Q: The target is a NUDIX hydrolase from an unclassified Amnibacterium, possibly just one domain of it.

Target sequence: MTGERLVREAARVLLVDEADRVLLIEGFDPAATELGTWWITPGGGRDAGEDPEQAAIREVWEETGLVLEGVTGPLWHRTTVFPFDGDVVEQTEDFFCARTPNFEPAGAALTDLEHRSTVRMRWWTLPEIEATDARVFPETLADLLRHALRRLPAG

Starting nanobody, numbered sequentially like the target: QVQLVESGGGPVEAGGSLRLSCAASGRTSDIAAVAWFRQAPGKEREFLSVLFWSVDGTSIADSVKGRFTMSRDPAKITVYLQMNGLKPEDTAVYYCAAIRRGSTGGVIPITDLDDWGQGTQVTVSS

Here is the predicted structure of the unmutated complex.
């Protein structure tokens, strides 16, 4: 909770099951809990020397327990700026996708920050994403999921 | 099935280094990931690191991050654990284990791995 500006490169993955649902993680800002929760794709910062695909596979395992054999993409590359845990984070993100059988995710190696800021994980349908009043990131997730479904084999 | 054989353990002075090897044989095309664990006497088995076969990416447990690294020799299907700055509390039997593709559902990654080695003893003296 330093108020510093953090610059990160990150990889995120649309994990899509056989029923075309995407896995999202519900989290909150531990420095501003009154702001409520939001839902975001699995993912996180790249380690030194890591390429984006390596980061994607590592983060999915750490956060969900799933070992992916590969990812498709990147589907989208963006830069976003947001406050979190007392810092301002400037994050460049690569979004990938992967098909998986539905499974019950469980974090395998959450960071201290993830432990303090993660509520639960849930599979979402495209209609749920389009209809929800909940905060879901990226804001373009519905379109990104449509793009992913065109790139992935049918489930 | 995948057979795994650990080697490279032994006595070492505090502050020293060891490189452990995990040699895989058998149906190695079934490997999706290989992980290292350790178990000290009277303690539960502790996850240390995992290497993802498809991209050679790794994840390292916080307790050893910065001191331990994991790598692979693709030509020989051998996985390494490089251990630096060893401490007496690192004394344990070190195991490697494999996650096979499609065999576990990929959801219970650490405690229910499919194939385990027999272990190699590391003893760190002060």

The structures and effects described here are a model's predictions, plausible but unverified by experiment.

Q: The first mutant is A33S+V50S+R101S. Binder A33 grazes target V67, binder V50 rests against target W61, and binder R101 forms a salt bridge with target E69. Is it predicted to bind less well than the starting template?

A: Yes, much weaker binding is predicted, and no reliable complex emerges. Serine can replace neither valine's greasy surface nor arginine's charge, so either loss could be responsible. The template stays.

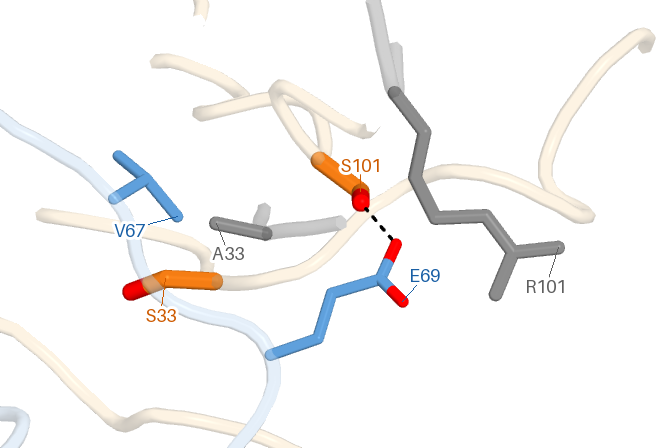
R101S and A33S near target V67 and E69, with old side chains gray, new ones orange and target residues blue. In every panel, a dashed line is a polar contact in that particular model; the description keeps to bonds found in a majority of the models.

Q: Next is V50L+F52W+V55I, all in CDR2. Binder V50 touches target W61, binder F52 nestles among target I57, R58, W61 and V67, and binder V55 meets target Q54 and I57. Does this improve predicted binding?

A: No, predicted binding is far worse, without a convincing pose. All three side chains stay hydrophobic but grow, which may overfill a snug patch.

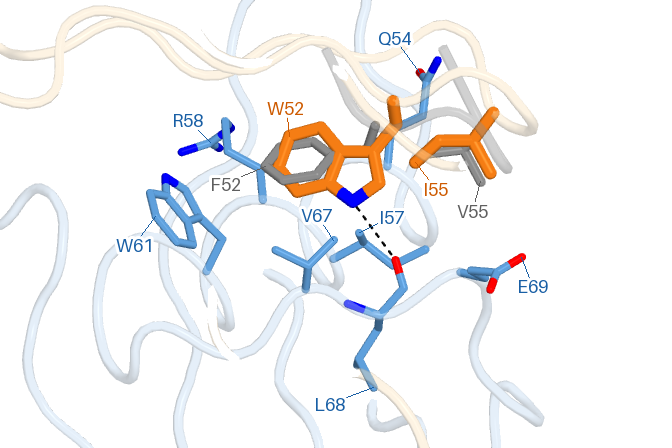
F52W and V55I near target Q54, I57, R58, W61 and V67.

Q: In A33K+V107T, the binder's A33 starts at the edge of target V67 and its V107, in CDR3, against target F103. Should these changes go into affinity maturation?

A: No; they are predicted to undermine binding severely, leaving the nanobody's placement uncertain. A long, charged lysine may be unwelcome beside a valine, while threonine makes another nonpolar contact partly polar.

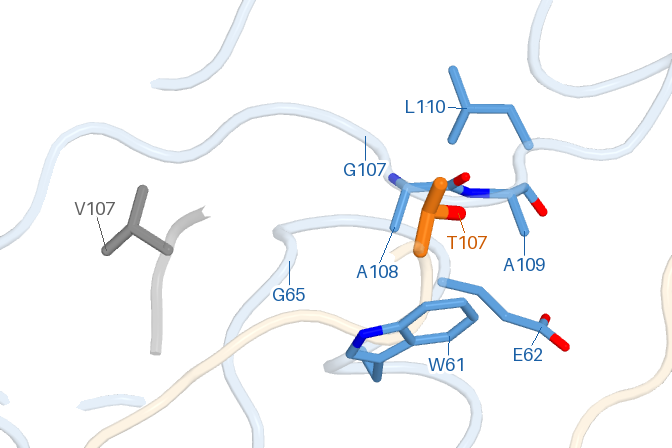
V107T overlaid on the template's pose, near target W61, E62 and G65.

Q: A33K+F52E+D56S alters binder A33 beside target V67, binder F52 in its pocket by target W61, and binder D56, which skims target Q54. Which way does modelled binding move?

A: Sharply downward in the prediction, with no dependable binding mode. Glutamate would put a charge where an aromatic ring covers largely nonpolar surface, though the lysine may contribute too.

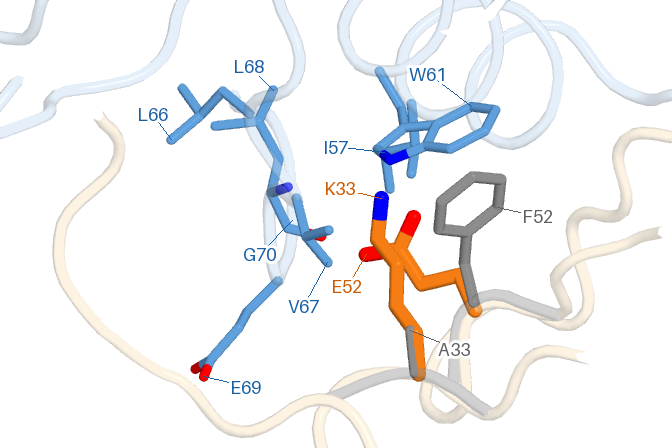
F52E and A33K overlaid on the template's pose, near target I57, W61 and V67.

Q: What verdict would you give V50E+F52S? Both original binder residues lean on target W61, and F52 also reaches target I57, R58 and V67.

A: Very unfavourable; expected binding falls and the model cannot settle on a complex. Together the changes probably strip much of the tryptophan's hydrophobic cover and leave a carboxylate beside it.

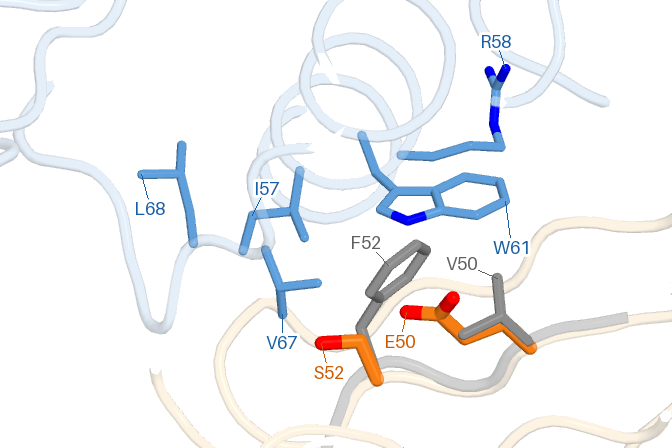
V50E and F52S overlaid on the template's pose, near target I57, R58 and W61.

Q: Consider G57D+G105N+V107L. Binder G57 and G105 lightly brush target Q54 and L66 respectively, and binder V107 contacts target F103. Is this expected to bind less well than the template?

A: Yes, weaker binding is predicted. Binder L107 now lies against target W61, and binder N105 just reaches target G65. Binder A33 and T104 gain contacts with target V67 and P101. However, binder D57 sits against target Q54 and E50, and repulsion from that glutamate may outweigh the gains.

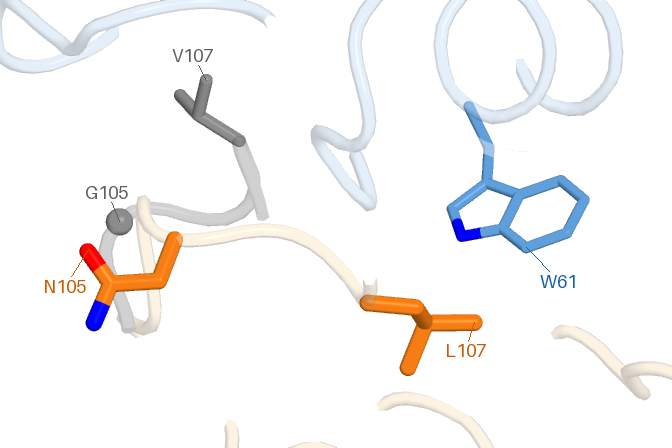
V107L and G105N near target W61, with the template overlaid on the mutant's pose.

Q: F52Y+G57D adds a hydroxyl to the binder ring lying by target I57 and W61, and replaces the binder glycine next to target Q54. Does it improve computed binding?

A: No, it makes predicted binding much worse, and no trustworthy pose remains. The hydroxyl may lack room or a partner, and the aspartate could again approach target E50.

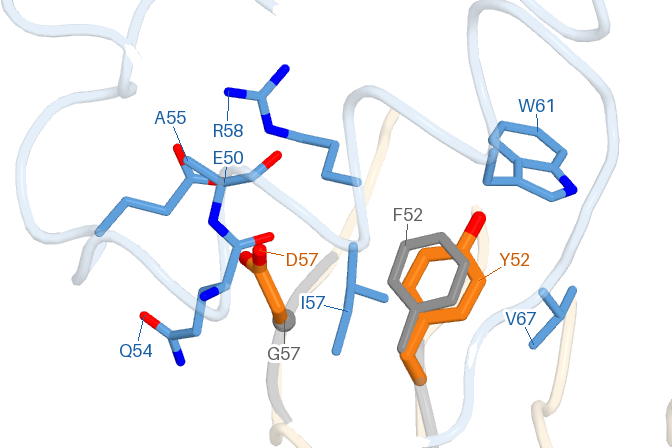
F52Y and G57D overlaid on the template's pose, near target E50, Q54, I57 and W61.

Q: What about S54A+V107I+I110K? Binder S54 hydrogen-bonds to the backbone of target E69, binder V107 meets target F103, and binder I110 meets target W61. Should this go into affinity maturation?

A: Optional; predicted binding is about the same, so the template is kept. Binder A54 still touches target E69 without the hydrogen bond, while binder G102 gains a backbone hydrogen bond to that residue, perhaps compensating. Binder I107 lies against target G65, and binder K110 has no lasting contact. The original serine bond and isoleucine contact appear dispensable here.

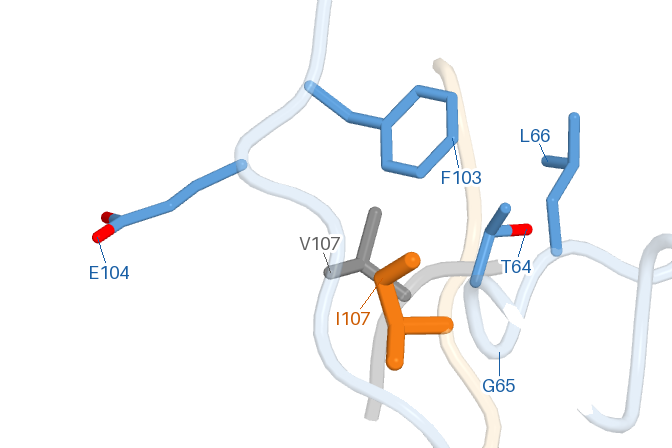
V107I near target G65, L66 and F103.

Q: In F52M+S59E+I110Y, all three original binder residues touch target W61, and S59 also contacts target R58 and hydrogen-bonds to target E62. In which direction is binding expected to go?

A: Steeply downward, by prediction, with no credible arrangement of the pair. The new glutamate could repel target E62, and flexible methionine may fill the pocket less well than a flat ring.

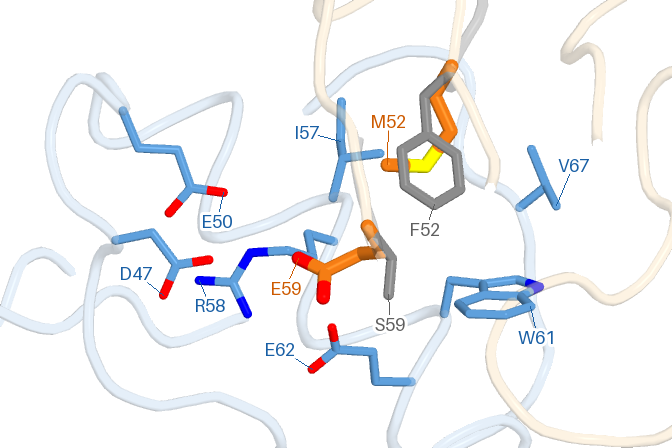
S59E and F52M overlaid on the template's pose, near target R58, W61 and E62.

Q: What is your verdict on F52L+S59A+V107M? The binder's F52 adjoins target W61, its S59 bonds to target E62, and its V107 rests on target F103.

A: Strongly unfavourable; modelled binding drops and the docking is unreliable. Alanine cannot make serine's side-chain hydrogen bond and leucine offers less surface than phenylalanine, so hydrophobicity alone may not suffice.

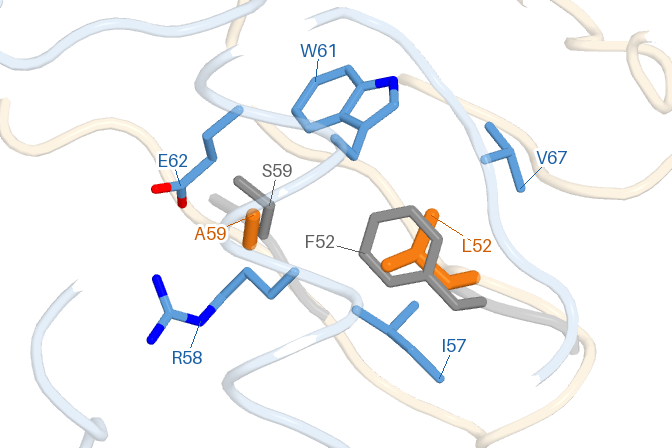
F52L and S59A near target I57, R58, W61 and E62.

Q: Take A33V+G106V+I110P. Binder A33 only skims target V67, binder G106 skims target L66 and V67, and binder I110 sits against target W61. Is its predicted binding poorer than the template's?

A: No; better binding is predicted, and this mutant becomes the template. Binder V33 now presses against target V67, although binder F52 loses that contact. Binder V106 lightly touches target G65 and L66, and binder P110 makes no persistent contact. Valine at 33 may fill a gap, while the other changes may stiffen CDR3, but their shares cannot be separated.

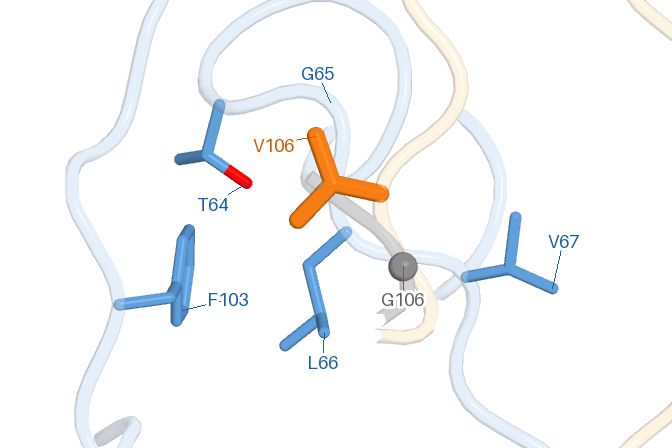
G106V near target G65, L66, V67 and F103.

Q: In this template, binder F52 contacts target I57, R58 and W61, and binder V107 shares a backbone hydrogen bond with target G65. Does F52Y+V107I improve modelled binding?

A: No, binding is predicted to be far worse, and the complex is poorly defined. V107I appeared in a neutral mutant, whereas both mutants with F52Y fare badly. That casts suspicion on the tyrosine, although the template has since changed.

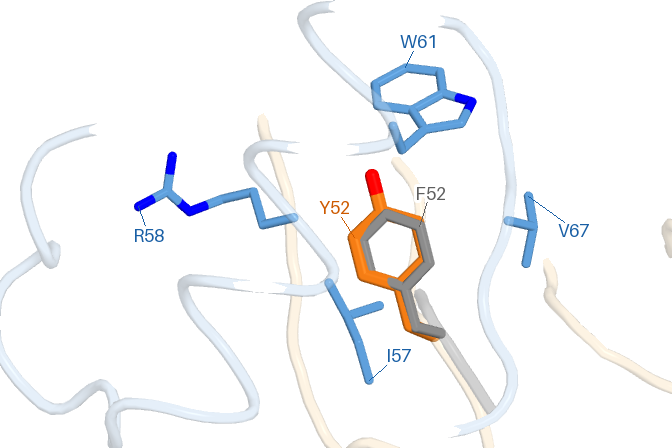
F52Y overlaid on the template's pose, near target I57, R58, W61 and V67.

Q: Should G57S+V107H go into affinity maturation? Binder G57 hardly reaches target Q54, and binder V107 has its backbone bond to target G65.

A: No; it seems to undermine predicted binding badly. Binder S57 gains hydrogen bonds to target E50 and the backbone of target Q54, but binder H107 loses the backbone bond and only grazes target G65 and A106. Histidine may dislodge CDR3 at a cost the new bonds cannot repay.

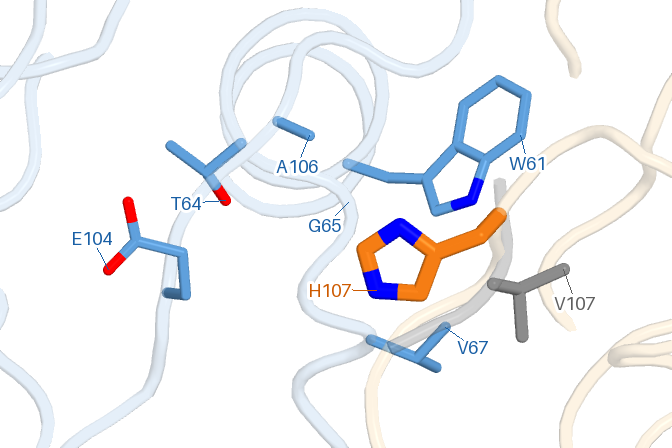
V107H near target W61, G65 and A106.

Q: Now S54N+S59P+I108L. Binder S54 bonds to the backbone of target E69, binder S59 lies along target R58 and W61 while bonding to E62, and binder I108 brushes target G65. Which way does predicted binding shift?

A: Far downward in the model, which finds no firm pose. Proline removes the hydroxyl and constrains the backbone, so it is a plausible cause, though not an isolated one.

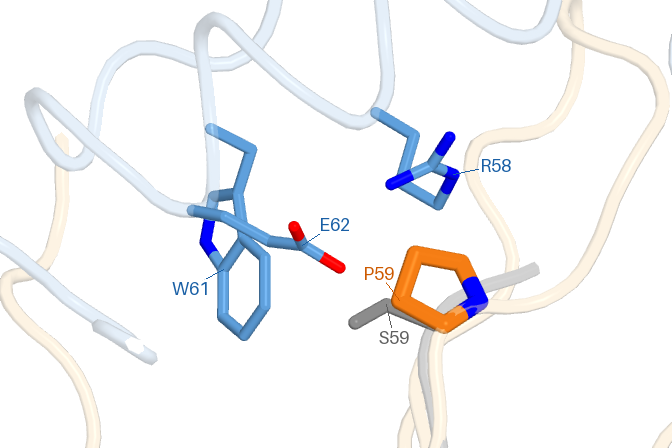
S59P overlaid on the template's pose, near target R58, W61 and E62.

Q: How would you judge A32R+V55S+V107N? Binder A32 sits at the fringe of target V67 and E69. Binder V55 contacts target E53, Q54 and I57, with a backbone bond to Q54, and binder V107 pairs with the backbone of target G65.

A: Very unfavourable; computed binding declines and no bound arrangement is convincing. Two valines turn polar, probably sacrificing packing, and any attraction between arginine and target E69 appears insufficient to rescue it.

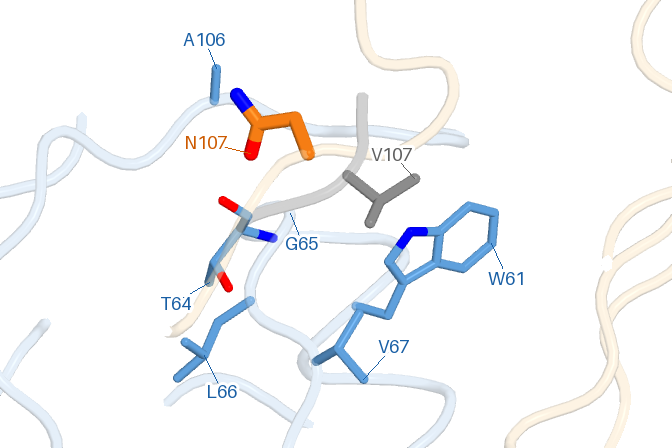
V107N near target W61, G65, L66 and V67.

Q: In A32L+D56N, binder A32 starts with only glancing contact to target V67 and E69, as does binder D56 to target Q54. Is this mutant expected to bind less well than the template?

A: No; better binding is expected, and this becomes the template. Binder L32 lies firmly against target V67 and E69, while binder N56 still just skims target Q54. Binder F52 regains target V67, binder I108 meets target A108, and binder D62 no longer sits close to the like-charged target D112. Leucine probably extends the hydrophobic cover, though removing a negative charge near an acidic surface may also help.

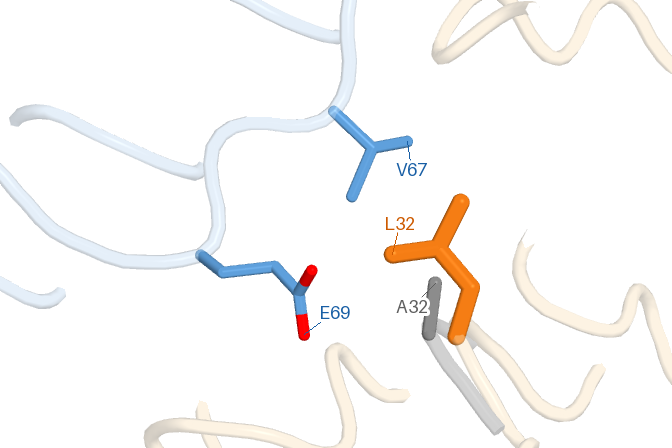
A32L near target V67 and E69.

Q: Which design is best overall?

A: The one carrying A32L+A33V+D56N+G106V+I110P, which has a confidently modelled interface and is predicted to bind far better than the start.

Final sequence: QVQLVESGGGPVEAGGSLRLSCAASGRTSDILVVAWFRQAPGKEREFLSVLFWSVNGTSIADSVKGRFTMSRDPAKITVYLQMNGLKPEDTAVYYCAAIRRGSTGVVIPPTDLDDWGQGTQVTVSS

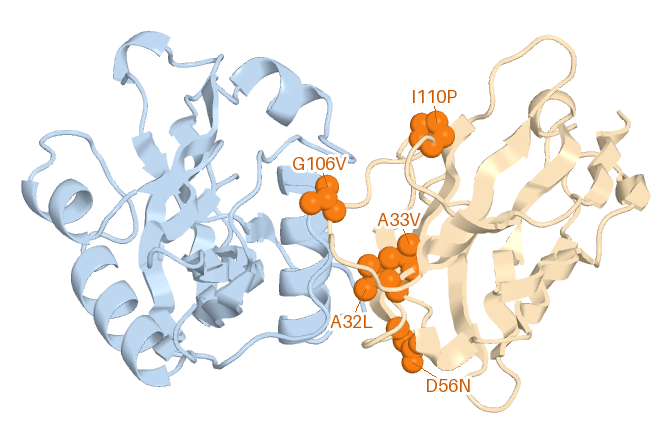
The whole final complex, with the target pale blue, the binder pale orange and side chains that differ from the start as orange spheres.

Q: What does this target want from a binder?

A: The predictions favor hydrophobic cover over target W61, from binder F47, V50, F52 and P109, and over target V67, from binder L32, V33 and F52. They favor keeping phenylalanine at 52, since every mutant replacing it fares badly, though always alongside other changes.

Around that core, they favor binder V55 against target Q54 and I57, a small hydrogen-bonding serine at binder 59 for target E62, and positive binder R101 for target E69. In CDR3, binder G105 and V107 make backbone bonds to target V67 and G65, with V106 against target L66 and F103. Binder 110 needs no direct contact.

They argue against charged or polar replacements at binder 33, 50, 52 and 107, enlarging several CDR2 side chains at once, and placing acids near target E50 or E62.